# Side-chain swaps in a minibinder against an SRPBCC family protein

The target is an SRPBCC family protein from Gammaproteobacteria.

Target sequence: MFAAKIERVIDKPIQDVFRLLSDHANYTDYPGVERAELLEEGTNERNGKGALRVIGAGPLEFVERITAFERPFRMDYHIESAKPFHIEHTKGEIKLIQQGSGTKVVWETAGYFTLPILGPLFDRLLQAKIGSAFGGILKGIANK

Starting minibinder, 73 residues: DEIIYLILAASNGNVKLSREDVKSIVSFMRNMFMSSDSSDDSDDDDDDEDAEEEIEKILDEMLETLYEIEEKQ

Co-folded model of the target and the binder:
């Protein structure tokens, strides 16, 4: 099982940080993200609850549903499918907290690779990588 | 693409792996999880050494696991 919690304070207003985090189709602006598409629009907002996105990071591709959307404080997501290796995703939460003139972002994810025998090793590989991957996205948002 | 098929088949016990196949799988996994692309133009100020060391340990374990599968076939 992989599980990570990344925290970063971004020197931007909470509404701006939330807008950038929810800007699904433009995630290719960030390091390590090579593909980003909005496949289905959300119910009330284009990028909101019910939206379906594709995020590609190298050979890994994740199709993710936005499952909660509480502007500007919270966005939850669920990996519905992953390629080339299947994942069961058990937690995907992004929370924003206003902190002075800035924004604290708390990004949590958990799940496991279902591949027999090698799955636990893949979990450990992803666990080791998540910090730099999510940190790179948050750093990119901070620099916009 | 062939490497992904080999990983899936080997994990399910559906293919006999050569030593060369095992090396190719581990090399593919190293490229997937090592941060060489994200840090190739920058110096090491951020201190990602612990993450890379952990990834290398895990890749060594994967190599051993795949060799054990190969030897049992």
């Amino acid at each position: 099982m992989f599980a990570a919690k990344i925290e970063r304070v971004i020197d931007k207003p909470i509404q701006d940080v939330f807008r950038l985090l929810s800007d699904h189709a433009n995630y290719t602006d960030y390091p390590g993200v090579e593909r980003a598409e909005l496949l289905e629009e959300g119910t009330n907002e284009r990028n909101g609850k019910g939206a379906l996105r594709v995020i590609g990071a190298g050979p890994l591709e994740f199709v993710e549903r936005i499952t909660a959307f509480e502007r500007p404080f919270r966005m939850d997501y669920h990996i519905e499918s992953a390629k080339p290796f299947h994942i069961e995703h058990t937690k995907g939460e992004i929370k924003l907290i206003q902190q002075g003139s800035g924004t604290k972002v708390v990004w949590e994810t958990a799940g496991y690779f279902t591949l027999p025998i090698l799955g636990p090793l893949f979990d450990r590989l992803l666990q080791a990588k998540i910090g730099s991957a999510f940190g790179g996205i948050l750093k990119g948002i901070a620099n916009k | 693409d062939e490497i992904i098929y080999l990983i899936l088949a080997a994990s399910n016990g559906n293919v006999k792996l050569s030593r060369e196949d095992v090396k190719s799988i581990v090399s593919f996994m190293r490229n997937m999880f090592m941060s060489s692309d994200s840090s190739d133009d920058s110096d090491d100020d951020d201190d990602d050494e612990d993450a890379e060391e952990e990834i290398e340990k895990i890749l060594d374990e994967m190599l051993e696991t795949l060799y054990e599968i190969e030897e049992k076939q």

The target's site is largely hydrophobic. A helical stretch presents Leu118, Leu121, Phe122, Leu125 and Leu126 alongside charged Arg124 and Lys129, a strand supplies Leu60, and loops add Pro59, Pro84, Phe85, Leu115 and Pro116. The binder meets it with three helices.

Structures and outcomes alike are computed, not measured: each binding change reflects how a structure prediction model rates that mutant's interface. Every mutant is made from the current lead, initially the starting design, and compared with it. Swapped residues always belong to the binder.

## 1. Ser11Ile + Met32Phe + Ile58Trp + Glu61Val

Ser11 touches target Leu115, Pro116 and Leu118, and Met32 meets target Pro59 and Leu60. Ile58 lies on the target helix, where Glu61 forms a salt bridge with Arg124. The mutant ranks far lower. The model cannot place it reliably; added bulk or the missing charge could be responsible.

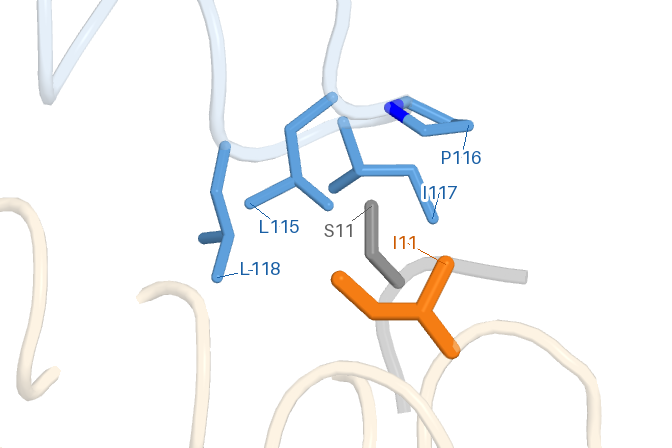
Ser11Ile beside target Leu115, Pro116, Ile117 and Leu118, with the old side chain gray, the new one orange and target residues blue. These views use one predicted model apiece and draw its polar contacts as dashes; the description keeps to bonds found in a majority of the models.

## 2. Ser11Ile

Ser11, in helix 1, also hydrogen-bonds to the backbone of target Pro116. With this swap alone, predicted affinity decreases. Isoleucine keeps the same neighbours without that bond, and binder Leu59 loses target Leu125. A larger, branched side chain may fit poorly against this loop.

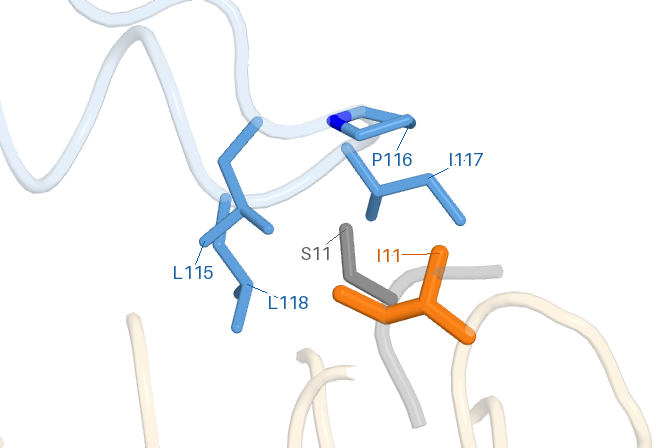
Ser11Ile with target Leu115, Pro116, Ile117 and Leu118.

## 3. Ser35Ala

Ser35, in a loop, only grazes target Lys129. The prediction is essentially unchanged. Alanine finds no lasting partner, suggesting that the hydroxyl contributes little.

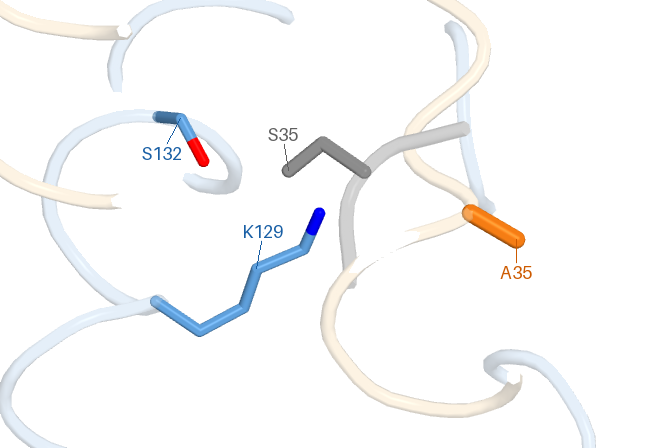
Ser35Ala near target Lys129 and Ser132.

## 4. Ser42Pro

Loop residue Ser42 has no regular contact with the target. The mutant ranks about level with the current lead. Proline makes no contact either, and a new salt bridge from binder Asp41 to target Lys139 brings no evident benefit.

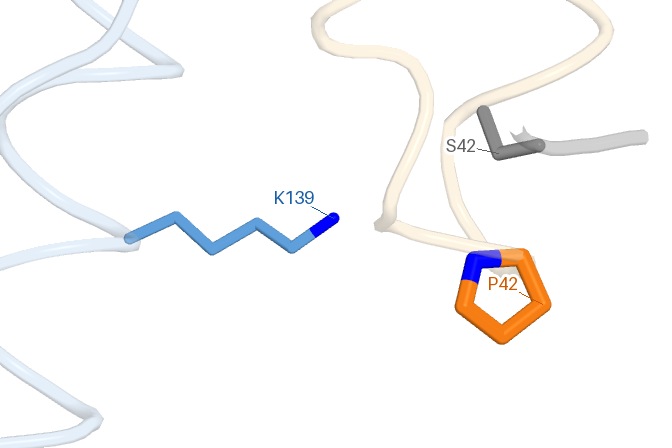
Ser42Pro near target Lys139, with the old binder overlaid on the new pose.

## 5. Phe33Lys + Met34Phe + Glu61Lys + Thr65Ser

Phe33, in helix 2, rests on target Leu125 and Leu126, and Glu61 pairs with target Arg124. Met34 brushes target Lys129, while Thr65 skims target Ile117, Leu118 and Leu121. By the model, this mutant is far less likely to bind. No dependable pose emerges. Plausible causes are one lysine among leucines and another facing an arginine, though neither is isolated.

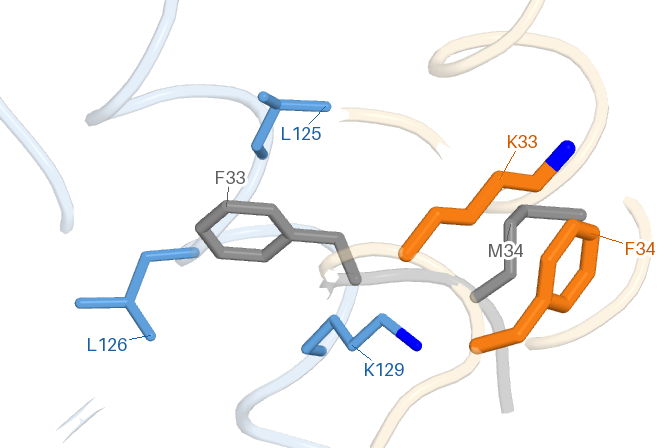
Phe33Lys + Met34Phe with target Leu125, Leu126 and Lys129.

## 6. Ile58Val

Ile58, in helix 3, sits against target Leu121, Arg124 and Leu125. The mutant comes out ahead in the prediction and becomes the current lead. Valine keeps those partners with one carbon fewer, which may let the helices settle together more easily. The contacts alone do not explain the gain, as the binder also loses packing against target Leu60 and Leu126.

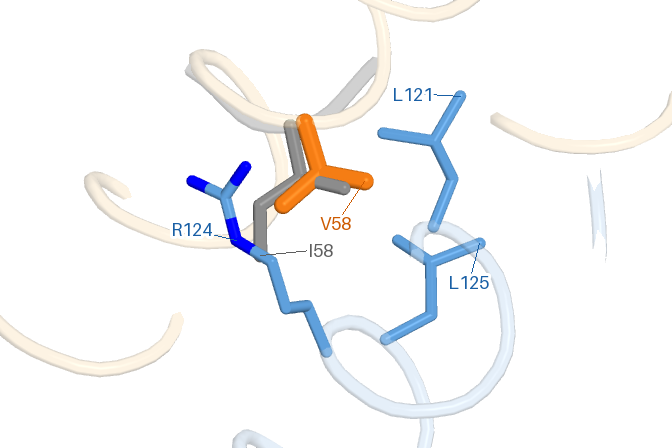
Ile58Val against target Leu121, Arg124 and Leu125.

## 7. Ile7Val + Met32Tyr + Phe33Lys + Val58Leu

Ile7 touches target Phe85, Met32 meets target Pro59, and Phe33 reaches target Pro59, Leu125 and Lys129. Val58 lies on the target helix. Predicted affinity decreases sharply, and the binder's placement becomes uncertain. Trading an aromatic ring for a charge at position 33 is again a suspect, but the other swaps may share the cost.

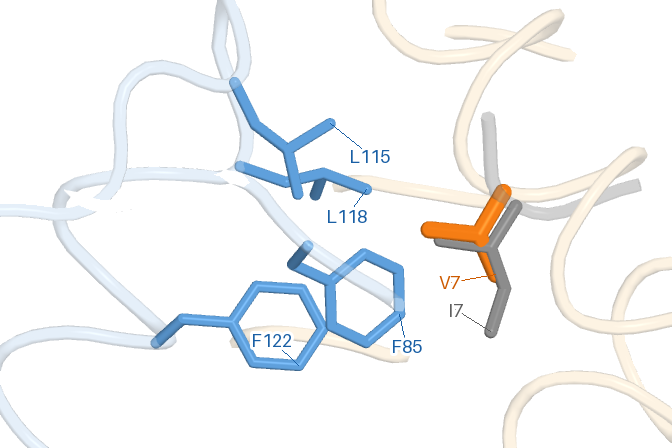
Ile7Val with target Phe85, Leu115, Leu118 and Phe122.

## 8. Asp41Gln

Asp41, in the binder's acidic loop, makes marginal contact with target Lys139. The ranking hardly moves. Glutamine has no stable partner, so the charge here seems dispensable.

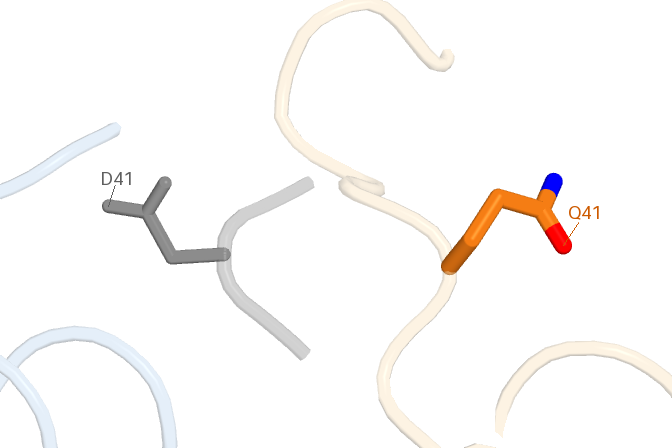
Asp41Gln, with the old binder overlaid on the new pose and no target residue close enough to draw.

## 9. Asp41Asn

This swap keeps the size of the aspartate near target Lys139 but removes its charge. Predicted affinity stays about the same. Asparagine does not engage the target, consistent with a peripheral position.

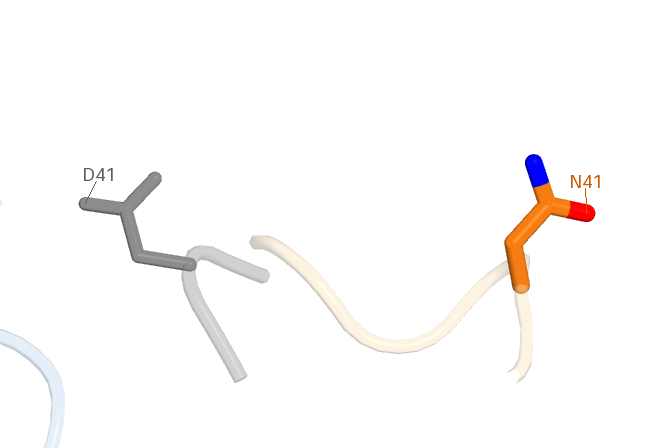
Asp41Asn, with the old binder superimposed on the new pose and no target residue in range.

## 10. Met29Thr

Met29, in helix 2, leans on target Phe122. The mutant is expected to be a stronger binder and takes over as the current lead. Threonine still touches that ring, which binder Ile7 now reaches too, and binder Met32 gains target Leu60 and Pro84. Contacts with target Leu115 and Lys129 are lost. The shorter side chain probably makes room for its neighbours to close in.

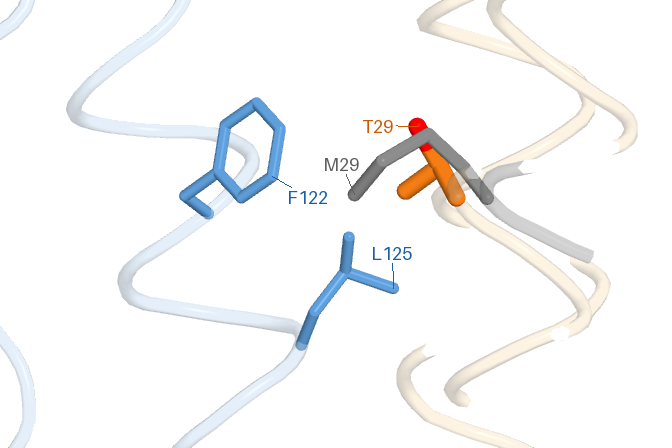
Met29Thr beside target Phe122 and Leu125.

## 11. Thr65Lys

Thr65, in helix 3, lightly touches target Ile117 and Leu121. The mutant comes out even in the prediction. Lysine lies against target Leu121, presumably through its aliphatic stem, without a clear benefit.

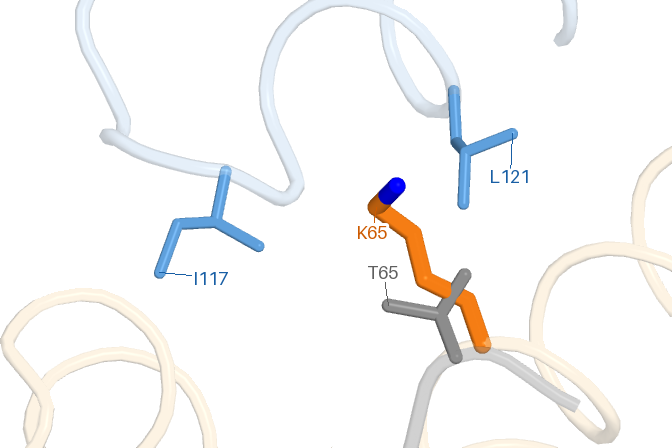
Thr65Lys with target Ile117 and Leu121.

## 12. Ile55Asp

Ile55, in helix 3, covers target Leu125 and Ala128. This single swap puts the mutant far behind in the prediction. Aspartate retains only target Leu125, which binder Leu59 loses, and new contacts from helix 2 do not compensate. The likely cost is pressing a carboxylate, which prefers water, onto a nonpolar surface.

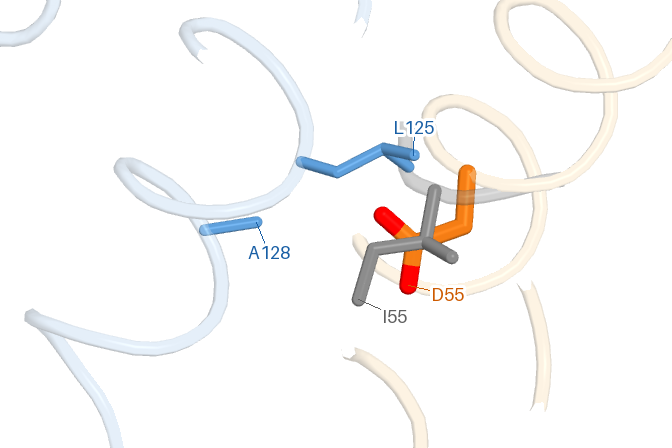
Ile55Asp against target Leu125 and Ala128.

## 13. Ile4Val

Ile4, in helix 1, contacts target Pro84 and Phe85. Predicted affinity holds steady, and the current lead stays. Valine reaches the same residues, so the extra carbon appears unnecessary.

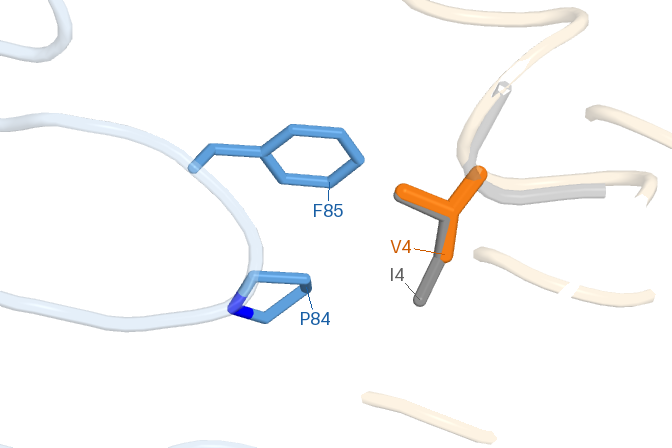
Ile4Val beside target Pro84 and Phe85.

## 14. Phe33His + Asp37Trp + Asp45Tyr + Ile69Met

Phe33 now nestles among target Leu60, Phe122, Leu125 and Leu126. Asp37 lies near the like-charged target Glu34, Asp45 has no steady partner, and Ile69 grazes target Ile117. The mutant is expected to be a much weaker binder.

Histidine keeps only target Leu125, and binder Thr29 loses target Phe122. Trp37 spreads over a patch including target Leu60, Leu126 and Lys129, while Tyr45 and Met69 meet target Gly135 and Ile117, respectively. The added contacts may fail to offset a disrupted hydrophobic centre, although no single swap can be blamed.

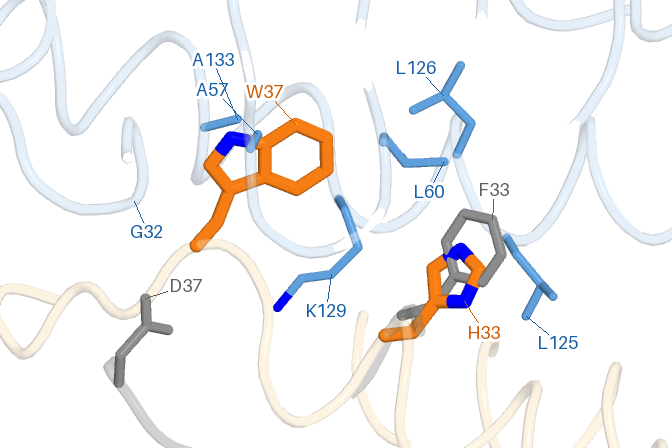
Phe33His + Asp37Trp with target Ala57, Leu60, Leu125, Leu126, Lys129 and Ala133, the old binder overlaid on the new pose.

## 15. Asp41Glu

This swap lengthens the aspartate that skims target Lys139 and keeps its charge. The mutant ranks much like the current lead. Despite its reach, glutamate forms no lasting contact, again suggesting that this position matters little.

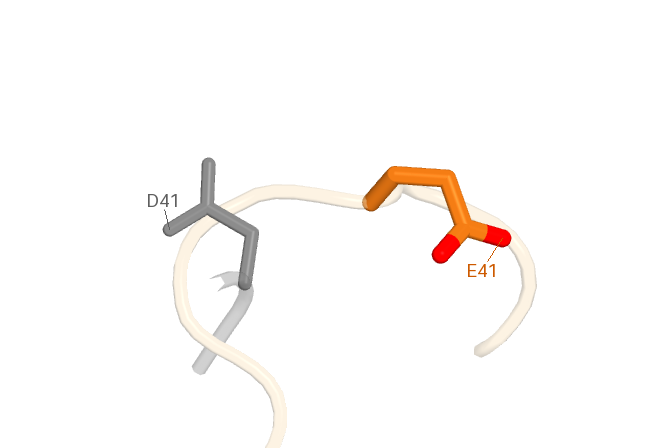
Asp41Glu, with the old binder overlaid on the new pose and no target residue near enough to show.

## 16. Ile4Val + Met32Leu + Met62Leu + Leu63Arg

Ile4 and Met32 both touch target Pro84 and Phe85, with Met32 also covering target Pro59 and Leu60. In helix 3, Met62 meets target Leu121 and Phe122, while Leu63 has no regular partner. Predicted affinity increases, and all four swaps pass into the current lead.

Val4 and Leu32 preserve their contacts, Leu62 keeps only target Leu121, and Arg63 stays off the interface. Binder Phe28 gains target Phe85, binder Thr65 settles on target Leu121, and binder Asp48 hydrogen-bonds to target Ser132, though binder Ile7 loses target Phe122. Leucine, being less flexible than methionine, may steady the packing. Ile4Val is neutral alone, but the other contributions cannot be separated.

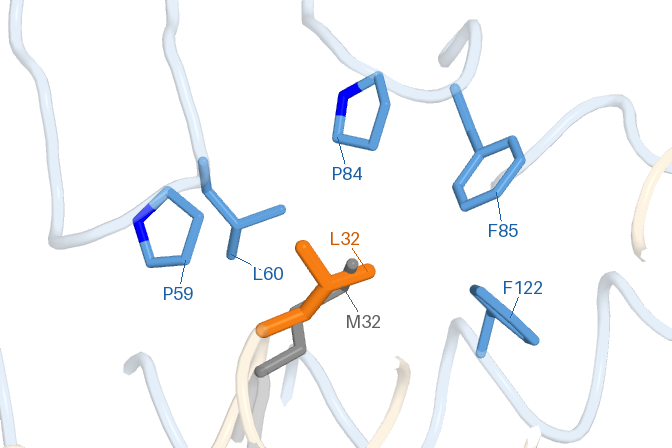
Met32Leu among target Pro59, Leu60, Pro84, Phe85 and Phe122.

## 17. Leu8Gln + Ser11Ala + Asp37Ile + Glu52Ala

In helix 1, Leu8 rests on target Phe85, and Ser11 on target Pro116 and Leu118. Asp37 and Glu52 lack steady contacts. By the model, the mutant is about as likely to bind, and it is not carried forward. Gln8 and Ala11 keep their partners and add target Leu115, Ile37 reaches target Ser132, and Ala52 stays free. Small size may matter more than a hydroxyl at position 11.

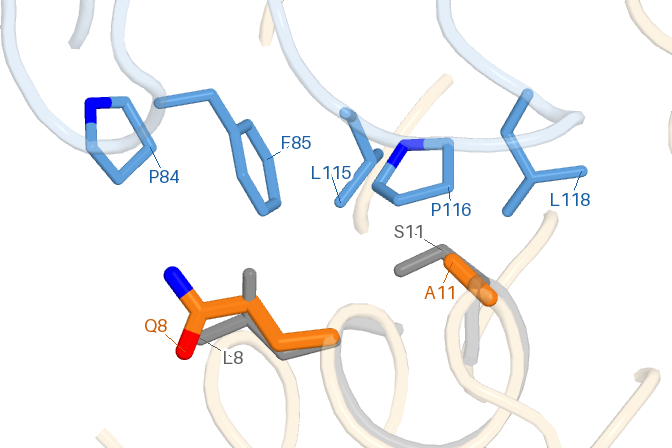
Leu8Gln + Ser11Ala with target Pro84, Phe85, Leu115, Pro116 and Leu118.

## 18. Phe33Asn + Ser38Ile + Lys57Arg + Leu66Asp

Phe33 occupies the target's hydrophobic centre, and Ser38 brushes target Pro31. In helix 3, Lys57 sits near the similarly charged target Arg124, and Leu66 covers target Leu118. The mutant falls far behind in the prediction, with no trustworthy bound arrangement. Polar replacements at hydrophobic positions 33 and 66 are the likeliest explanation, though neither is tested alone.

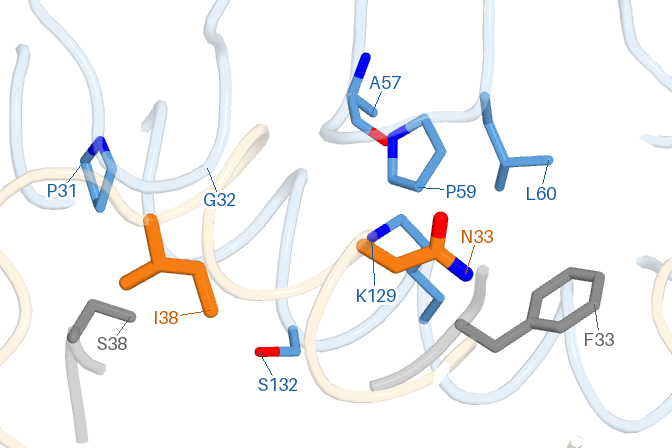
Phe33Asn + Ser38Ile near target Pro31, Pro59, Leu60, Lys129 and Ser132, with the mutant overlaid on the earlier design's pose.

## 19. Val4Thr + Leu8Glu + Ser42Thr + Leu66Tyr

Val4 touches target Pro84 and shares target Phe85 with Leu8. Ser42 now hydrogen-bonds to target Lys139, and Leu66 lies on target Leu118. The mutant ranks much lower. Thr4 and Glu8 touch only target Phe85, Thr42 loses the hydrogen bond, and Tyr66 keeps its partner. Binder Phe33 also slips off target Phe122. Since Gln8 is tolerated in mutant 17, a full charge beside the target's aromatic ring may hurt more than polarity alone, but any of these swaps could contribute.

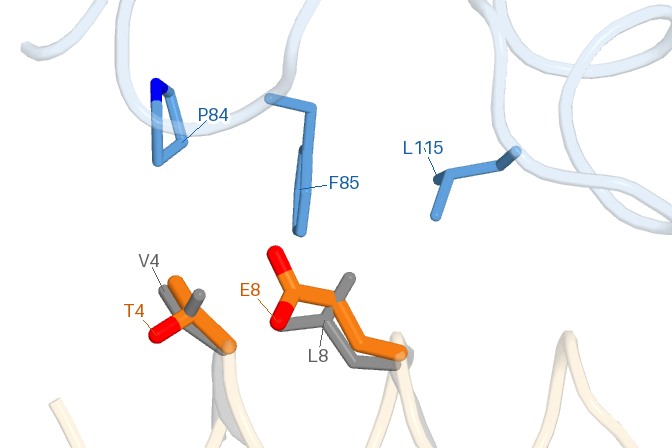
Val4Thr + Leu8Glu beside target Pro84, Phe85 and Leu115.

## The final design

The best design overall is mutant 16, which ranks far higher than the start in the prediction. It carries Ile4Val + Met29Thr + Met32Leu + Ile58Val + Met62Leu + Leu63Arg, and its interface is modelled with confidence.

Final sequence: DEIVYLILAASNGNVKLSREDVKSIVSFTRNLFMSSDSSDDSDDDDDDEDAEEEIEKVLDELRETLYEIEEKQ

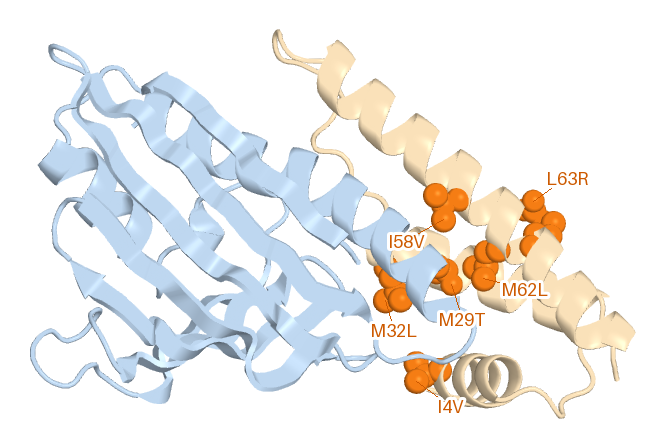
The final complex, with the target pale blue, the binder pale orange and side chains that differ from the start as orange spheres.

## What this target wants from a binder

The predictions favor a hydrophobic face spread across three helices. Binder Val4, Ile7, Leu8 and Phe28 gather around target Phe85, and binder Leu32 links that patch to target Pro59 and Leu60. Binder Phe33 sits among target Leu60, Phe122, Leu125 and Leu126, while the aliphatic binder residues Ile55, Val58, Leu59, Leu62 and Leu66 follow the target helix.

Compact side chains are favored at several binder positions: threonine over methionine at 29, valine over isoleucine at 58, and serine over isoleucine at 11. At the rim, the best design keeps Glu54 and Glu61 paired with target Arg124, Ser42 and Asp44 with target Lys139, and Asp48 with target Ser132, though the separate worth of these contacts is unknown. Single swaps at binder positions 35, 41, 42 and 65 make little difference.

Above all, the predictions favor keeping charge off the hydrophobic face. The evidence is direct for binder position 55 and suggestive for Phe33, where every replacement is polar or charged and comes with other swaps in a mutant that ranks far lower.